Side-chain edits in a minibinder against a FecR domain protein

The binder covers a largely nonpolar patch of β-sheet, together with an exposed strand edge and nearby loops, on a FecR protein domain-containing protein from Alphaproteobacteria. The structures and binding outcomes described here are all computed predictions, with no measurements behind them.

Target sequence, which may be one domain of the protein: MGGVQQVLKAAALAVALAWSAAVGPAQADDRLIGTVKTAEGEVALVRGNATLAAAVGDDVQLHDRLRTGSDGSVGVTLNDGTLISLGPNSLFEFSEFEYAPQRGAFGFLGTIDGGTMLYSSGKVGKLAPDRTRIKTPISVIAVRGTRFAVGLPAAAGN

Starting binder, 65 residues: QDEEEDDRYVVIVWFDEDNDDIEENFPRAFKVLEKLVEKFRKEGIPEIELNEEEFLKFLEEEEEQ

Predicted complex (target, then binder):
């Protein structure tokens, strides 16, 4: 005596419909690579189609170009501790930068088209010197050691 | 073109890892670099590498003005 009704319910627990709204990844992480630490005289930061006066504390993004006038100089610290300083009449682009130690990803390419610069290695240059380069109009400089300077003819007029 | 020839000159200076003095002299160092580029451009030397000792000699000479 006893009817057995089998109720196979797939509705045991409707786990909450937490489609987490897929929070898009923070896009600013790959764009912000460093900070202007010094700026004297005429210093312009060219970002896409915009030209901005560079000031101490300004952010630096990948592919930014720095241009200094005849009285200008600028110093930038990148997120890995790399120091880039430009003297007067210089044009420099942050062409590649990757500092992601958790993924083992390191790289730096700076492109100088004219003027003078000083490079001082940060963690990318110290940990991955074979992926750290400065490009000039006639050659690519592979980083050796911790500091070097490059001199070129002055960049074309502003 | 003459202007493209002007882009063909590079001076590279390699500093000793243990010497931090050059950062204190950045404005003078950049001036010396500019003069060296012009000097070697006039001499027709398209690329030259200097060590720290060679560079410091030019820096001291600039100071004597």
């Amino acid at each position: 005596m006893g009817g057995v009704q089998q109720v196979l319910k797939a509705a045991a627990l409707a786990v909450a419909l937490a489609w987490s709204a897929a929070v898009g990844p923070a896009q600013a992480d790959d764009r912000l690579i460093g900070t202007v630490k010094t700026a004297e005289g005429e210093v312009a930061l060219v970002r896409g189609n915009a030209t901005l006066a560079a000031a101490v504390g300004d952010d630096v993004q990948l592919h930014d170009r720095l241009r200094t006038g005849s009285d200008g100089s600028v110093g930038v610290t990148l997120n890995d501790g790399t120091l880039i300083s430009l003297g007067p009449n210089s044009l420099f682009e942050f062409s590649e930068f990757e500092y992601a130690p958790q993924r083992g990803a390191f790289g730096f390419l700076g492109t100088i088209d004219g003027g003078t610069m000083l490079y001082s290695s940060g963690k990318v240059g110290k940990l991955a010197p074979d992926r750290t380069r400065i490009k000039t109009p006639i050659s690519v400089i592979a980083v050796r050691g911790t500091r070097f300077a490059v001199g070129l003819p002055a960049a074309a007029g502003n | 073109q003459d202007e493209e020839e002007d882009d063909r000159y590079v001076v590279i200076v390699w500093f000793d890892e243990d010497n931090d003095d050059i950062e204190e002299n950045f404005p003078r160092a950049f001036k010396v670099l500019e003069k060296l580029v012009e000097k070697f451009r006039k001499e027709g030397i398209p690329e030259i590498e200097l060590n720290e000792e060679e560079f410091l000699k030019f820096l001291e000479e600039e100071e004597e003005q």

The binder's first strand pairs with the target's edge, V11, V13 and F15 forming backbone hydrogen bonds with target G151, A149 and R147, respectively. Its first helix lays F26, F30, L33 and V37 across the adjoining surface. Each variant is made from and compared with the working design, the best so far. Residues numbered above 65 belong to the target, and the rest to the binder unless stated otherwise.

A29V/F30Y edits the first helix, where A29 has no lasting target contact and F30 covers target S85 to G87 and T116 to L118. The variant scores above the start and becomes the working design. V29 grazes A149, Y30 sits against G87, P88 and T116, F26 extends onto L86 and G87, and E23 gains a hydrogen bond to S120. The helix may be better seated, though neither edit can be credited alone.

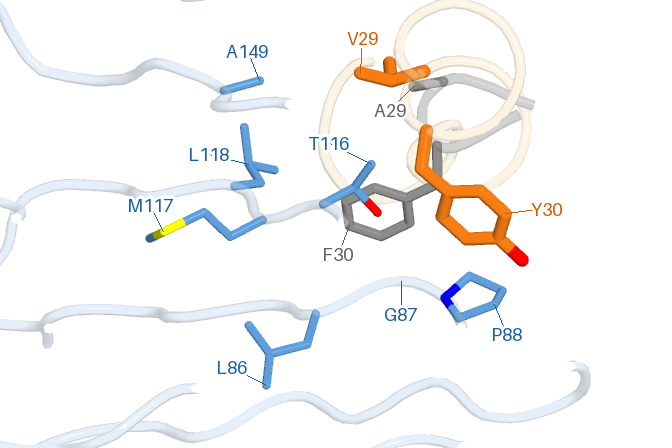
F30Y and A29V near target G87, P88, T116 and A149, with old side chains gray, new ones orange and target residues blue. These views use one predicted model apiece and draw its polar contacts as dashes; some don't hold up in repeat predictions, and the text doesn't count them.

E17L/E34K replaces a loop glutamate whose backbone bonds to target R147 and a helix glutamate that brushes P88 and T116. The pair is predicted to weaken binding and is dropped. L17 keeps the backbone bond, while K34 has no persistent contact. Losing negative charge near R147 may contribute.

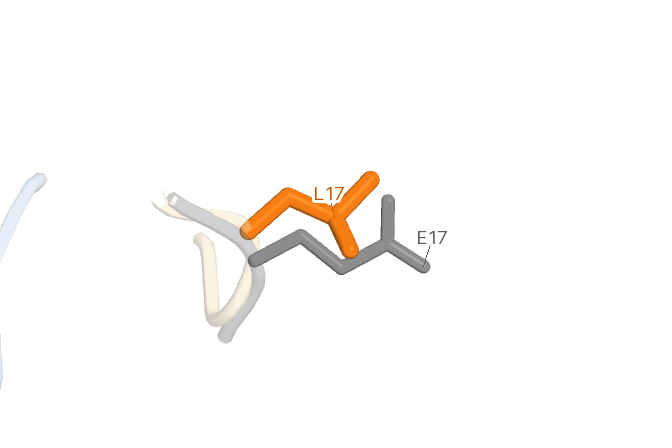
E17L, with no target residue close enough to be drawn.

In Y9W/F15T/E17D, the outgoing Y9 rests on target P153, F15 lies against L118 and R147 to A149, and E17 bonds through its backbone to R147. This variant scores far below the working design. T15 retains strand pairing but loses the ring's packing, and W9 and D17 make only glancing contacts. N19 loses its bond to R147, and E23 trades S120 for a salt bridge with target K37. Threonine probably leaves the phenyl ring's space unfilled, although the other edits may share the cost.

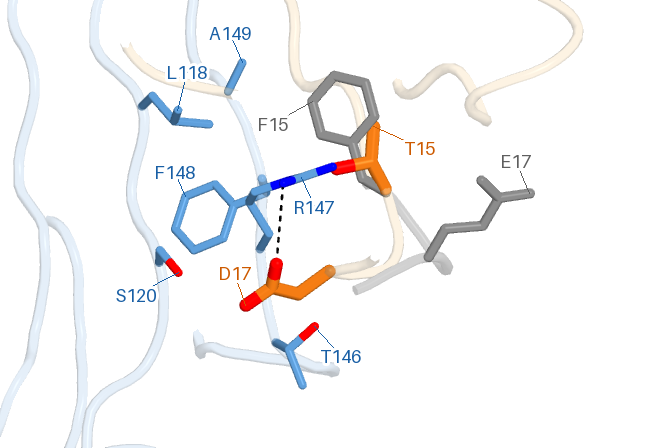
F15T and E17D beside target L118, T146, R147, F148 and A149.

I12R/V37F alters a strand residue touching target I141 and a helix residue touching G151, L152 and P153. Predicted binding is much weaker. R12 still meets I141, but F37 loses G151, as does L33, and Y9 leaves P153. The larger ring may displace its neighbours, and a charge beside nonpolar I141 may also be unfavorable.

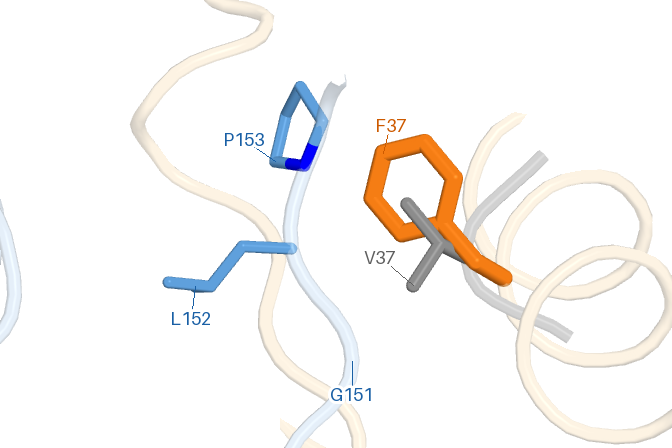
V37F with target G151, L152 and P153.

I22M/F26P changes loop residue I22, which contacts target L118 and R147, and F26, which spans S85 to G87, M117 and L118. The variant scores far below the working design. It cannot be placed reliably on the target, so its contacts are unknown. Proline lacks a backbone amide hydrogen and may disturb the helix.

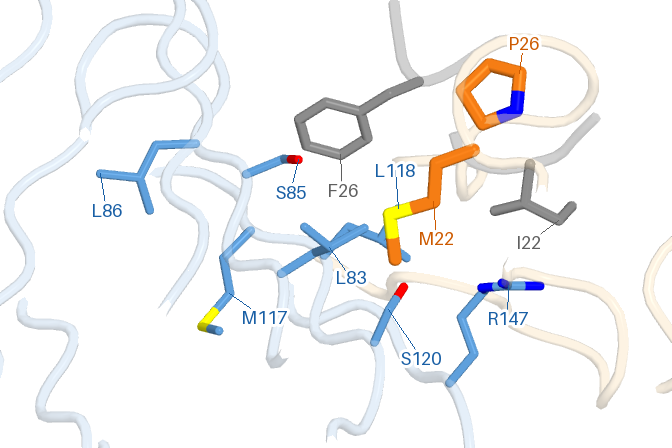
F26P and I22M laid onto the working design's pose, near target S85, M117, L118 and R147.

D7G/L33F/E47F replaces L33, seated against target T116, A149 and G151, and two peripheral residues, D7 near P153 and E47 near I138 and S139. It is predicted to bind much worse. F33 adds V150, F47 leans on I138 and G7 skims the surface, while V10 loses L152. Extra bulk beneath the helix could shift the strand, but the contacts do not clearly explain so large a drop.

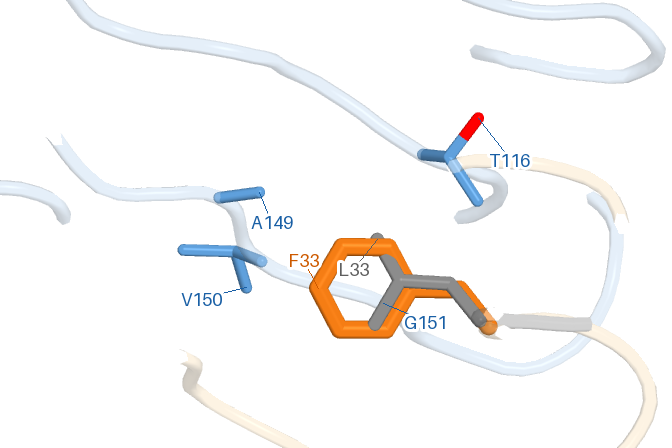
L33F among target T116, A149, V150 and G151.

W14K/Y30Q exchanges two aromatics, W14 against target I141, V143, R144 and F148, and Y30 against G87, P88 and T116. Predicted binding is essentially unchanged, and the edits are not kept. K14 retains only R144, and Q30 retains P88 and T116. F26 loses G87, but L33 gains V150 and E49 gains R144. These gains may offset the losses, and neither ring appears indispensable in this combination.

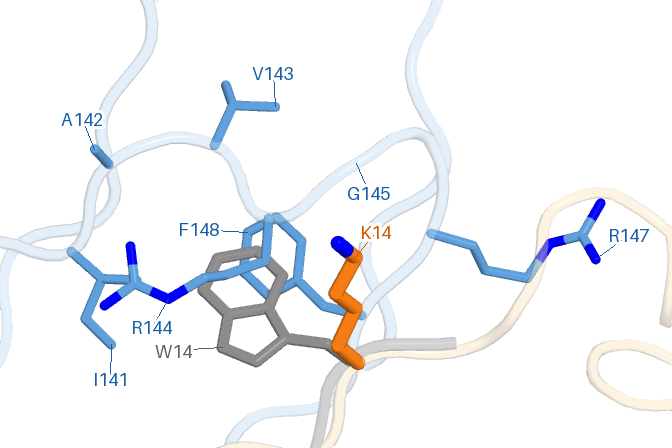
W14K beside target I141, V143, R144 and F148.

V10L/V13D/F15L falls entirely on the pairing strand. V10 contacts target T136, I138 and L152, V13 pairs with A149, and F15 occupies the patch around L118 and F148. The variant scores far below the working design, and no dependable bound structure emerges. Aspartate is a poor strand former and costly to bury, making V13D a plausible cause, though both leucines could contribute.

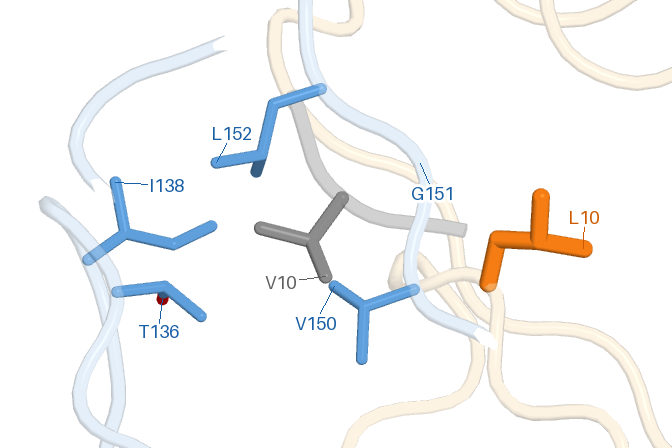
V10L laid onto the working design's pose, near target T136, I138 and L152.

F15S/I22L edits two residues that share target L118 and R147, with F15 also reaching F148 and A149. Together they are predicted to weaken binding greatly. L22 preserves the isoleucine's contacts, whereas S15 only grazes T146 and R147 and loses its backbone pairing. The contacts of Y9 with P153, W14 with I141 and E23 with S120 also disappear. The ring at position 15 therefore seems to steady the wider interface.

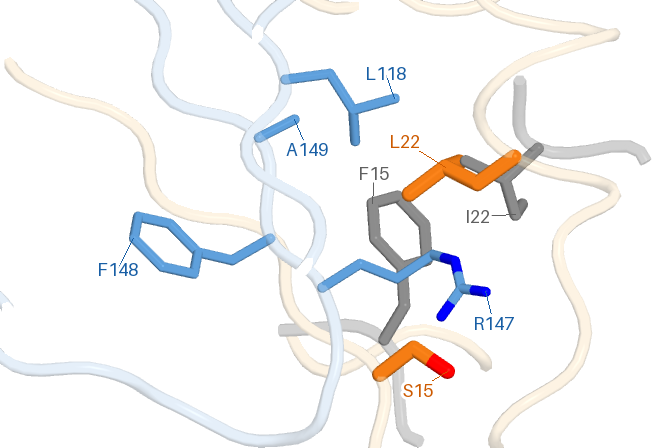
F15S and I22L with target L118, R147, F148 and A149.

R8W/V10I/L33Q changes R8, which lies on target I138, V10, beside T136, I138 and L152, and L33, against T116, A149 and G151. Much weaker binding is predicted. W8 adds P137 and L152, and I10 keeps the valine's partners, but Q33 makes only faint contact and Y9 loses P153. A polar amide probably suits the leucine's site poorly, although its effect is not isolated.

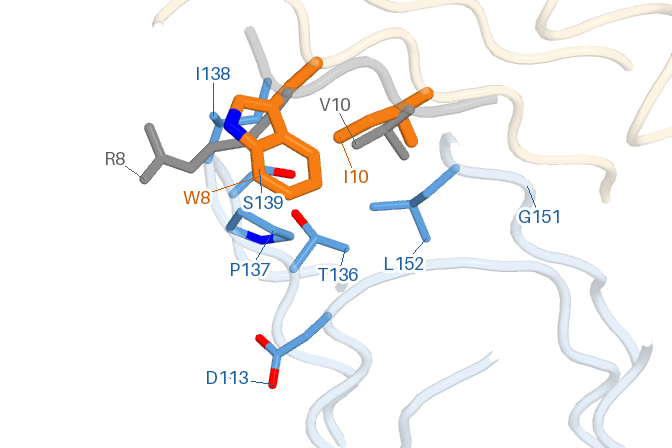
V10I and R8W near target T136, P137, I138 and L152.

In I12V/F26Y/V37S, the original side chains touch target I141, the patch around S85 and L118, and G151 to P153, respectively. The result scores far below the working design. V12 keeps I141, but Y26 holds only S85 and L118, and S37 only L152. Y30 gains hydrogen bonds to the backbone of S85 and L86, while Y9 loses P153, F15 loses L118 and E17 loses its bond to R147. The new bonds apparently cannot repay the lost packing.

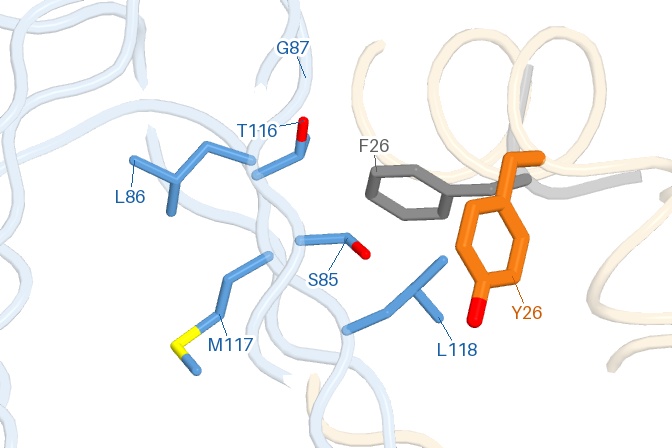
F26Y with target S85, L86, G87, M117 and L118.

D7S/E17D/N19S is confined to loops, where D7 brushes target P153 and the backbones of E17 and N19 bond to R147. It is predicted to bind more tightly, and all three edits pass into the working design. S7 and S19 preserve the earlier contacts. D17 keeps its bond to R147 and adds hydrogen bonds to the side chain and backbone of T146. The shorter acid may position its carboxylate well for that threonine, though the serines may also help.

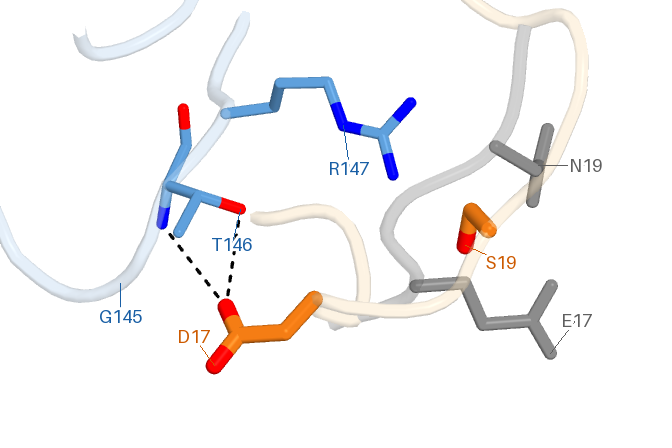
E17D and N19S beside target G145, T146 and R147.

I22P/F26K/E34P replaces I22, on target L118 and R147, F26, on the patch around S85 and L118, and E34, at the fringe of P88 and T116. This variant scores far below the new working design and has no trustworthy placement on the target. Prolines before and within the helix plausibly distort it, but the lysine's share cannot be separated here.

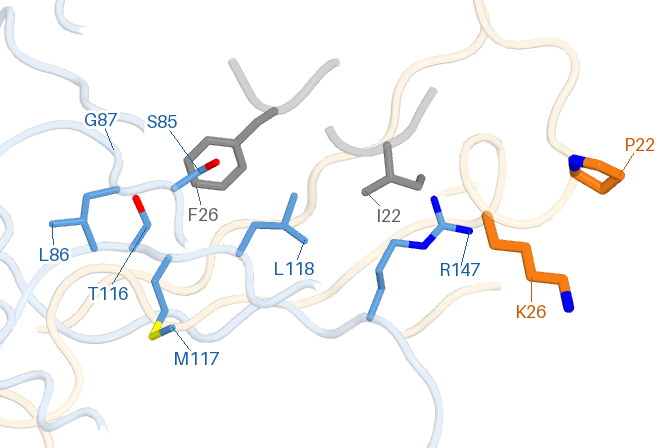
F26K and I22P laid onto the working design's pose, near target S85, M117, L118 and R147.

D6E/F15Q combines an edit at D6, which lacks a regular target partner, with one at F15, nestled against target L118 and R147 to A149. Binding is predicted to be much worse. E6 remains unengaged, and Q15 keeps its backbone bond and contact with R147 but loses the nonpolar partners. I22 leaves R147, which gains a salt bridge from D20. Since D6E is conservative, the likeliest cause is the missing phenyl ring, for which strand pairing seems no substitute.

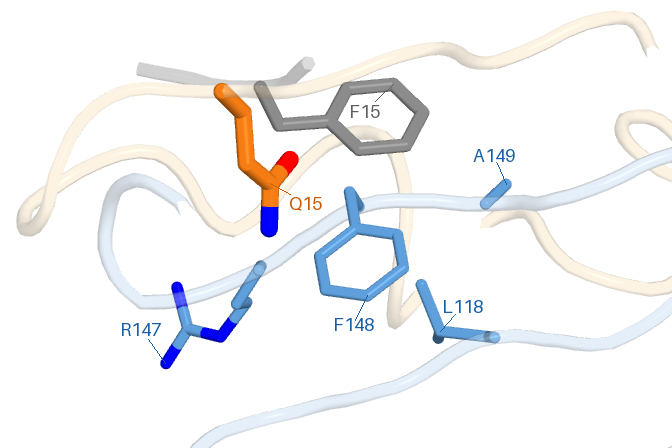
F15Q among target L118, R147, F148 and A149.

S19E/F26L/E34L alters S19, whose backbone bonds to target R147, F26, spanning S85 to G87, M117 and L118, and E34, lightly touching P88 and T116. The variant scores below the working design. E19 disengages, L26 retains only L118, and L34 meets T116. Y30 shifts from P88 toward S85, L86 and M117, and Y9 loses P153. The lost loop bond and the shorter reach of leucine at position 26 could each contribute.

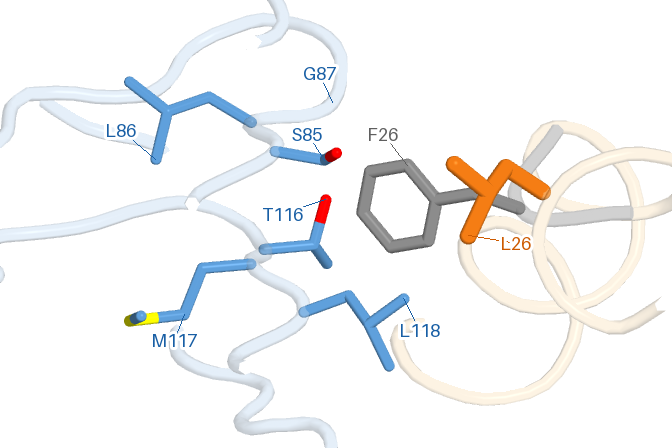
F26L near target S85, L86, G87, M117 and L118.

F26K/E47R/E62Y replaces the same ring, along with E47, which skims target I138 and S139, and E62, which has no stable target contact. It scores about level with the working design and is not adopted. K26 lies along S85 and L118 and hydrogen-bonds to S85, R47 bonds to S139, and Y62 stays unengaged. Y30 gains L86 and L118. Lysine's long aliphatic stem and polar tip may partly replace the ring, with possible help from R47 and Y30.

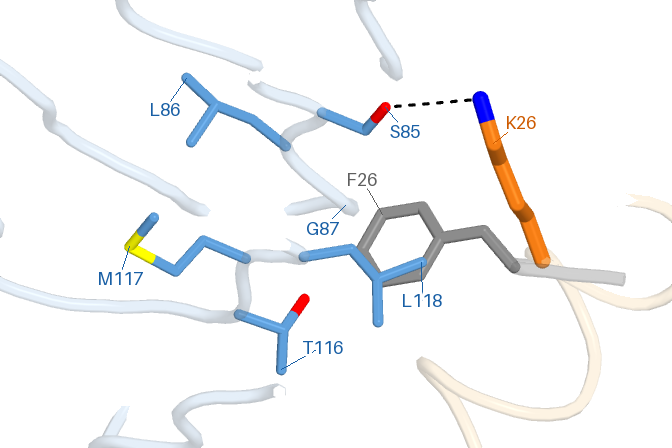
F26K beside target S85, L86, G87, M117 and L118.

D6I/V37I changes the unengaged D6 and the valine resting against target G151, L152 and P153. Predicted binding stays about the same, and the working design is retained. I6 grazes P153, and I37 keeps the valine's partners, suggesting that this site accepts an extra methyl group without evident benefit.

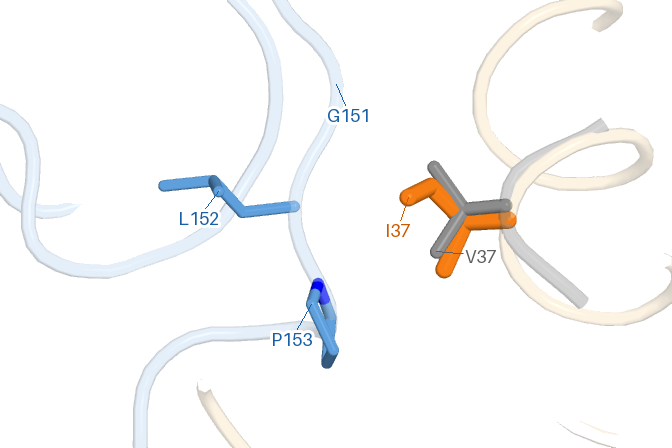
V37I with target G151, L152 and P153.

The best design overall carries D7S/E17D/N19S/A29V/F30Y. It is predicted to bind far better than the start, with a confidently modelled interface.

Final sequence: QDEEEDSRYVVIVWFDDDSDDIEENFPRVYKVLEKLVEKFRKEGIPEIELNEEEFLKFLEEEEEQ

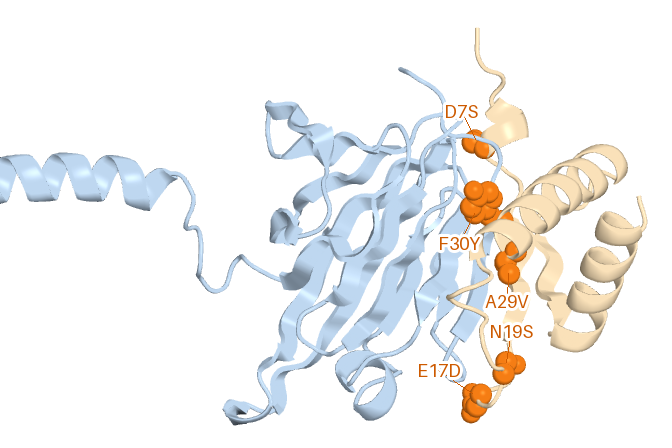
The whole final complex, with the target pale blue, the binder pale orange and side chains that differ from the start as orange spheres.

The predictions favor a binder whose strand pairs with target R147, A149 and G151 and whose helix covers the neighbouring surface. Because edits came in groups, individual preferences remain inferences. The clearest is phenylalanine at position 15, against target L118, F148 and A149, since every variant replacing it scores far lower. Compact nonpolar residues appear to suit the other packing positions: valine at 10 and 13, isoleucine at 12, leucine at 33, and valine or isoleucine at 37. In the loop, the favored arrangement has aspartate at 17 bonding to target T146, with the backbones of 17 and 19 holding R147.

Positions 14, 26 and 30 carry aromatics in the best design but allow some latitude. Lysine at 14 or 26 and glutamine at 30 are tolerated in the combinations tried, whereas variants with leucine or tyrosine at 26 score lower. The predictions argue against prolines in or just before the first helix, charged residues at 12 or 13, aromatic or polar residues at 33 and 37, and smaller or polar side chains at 15.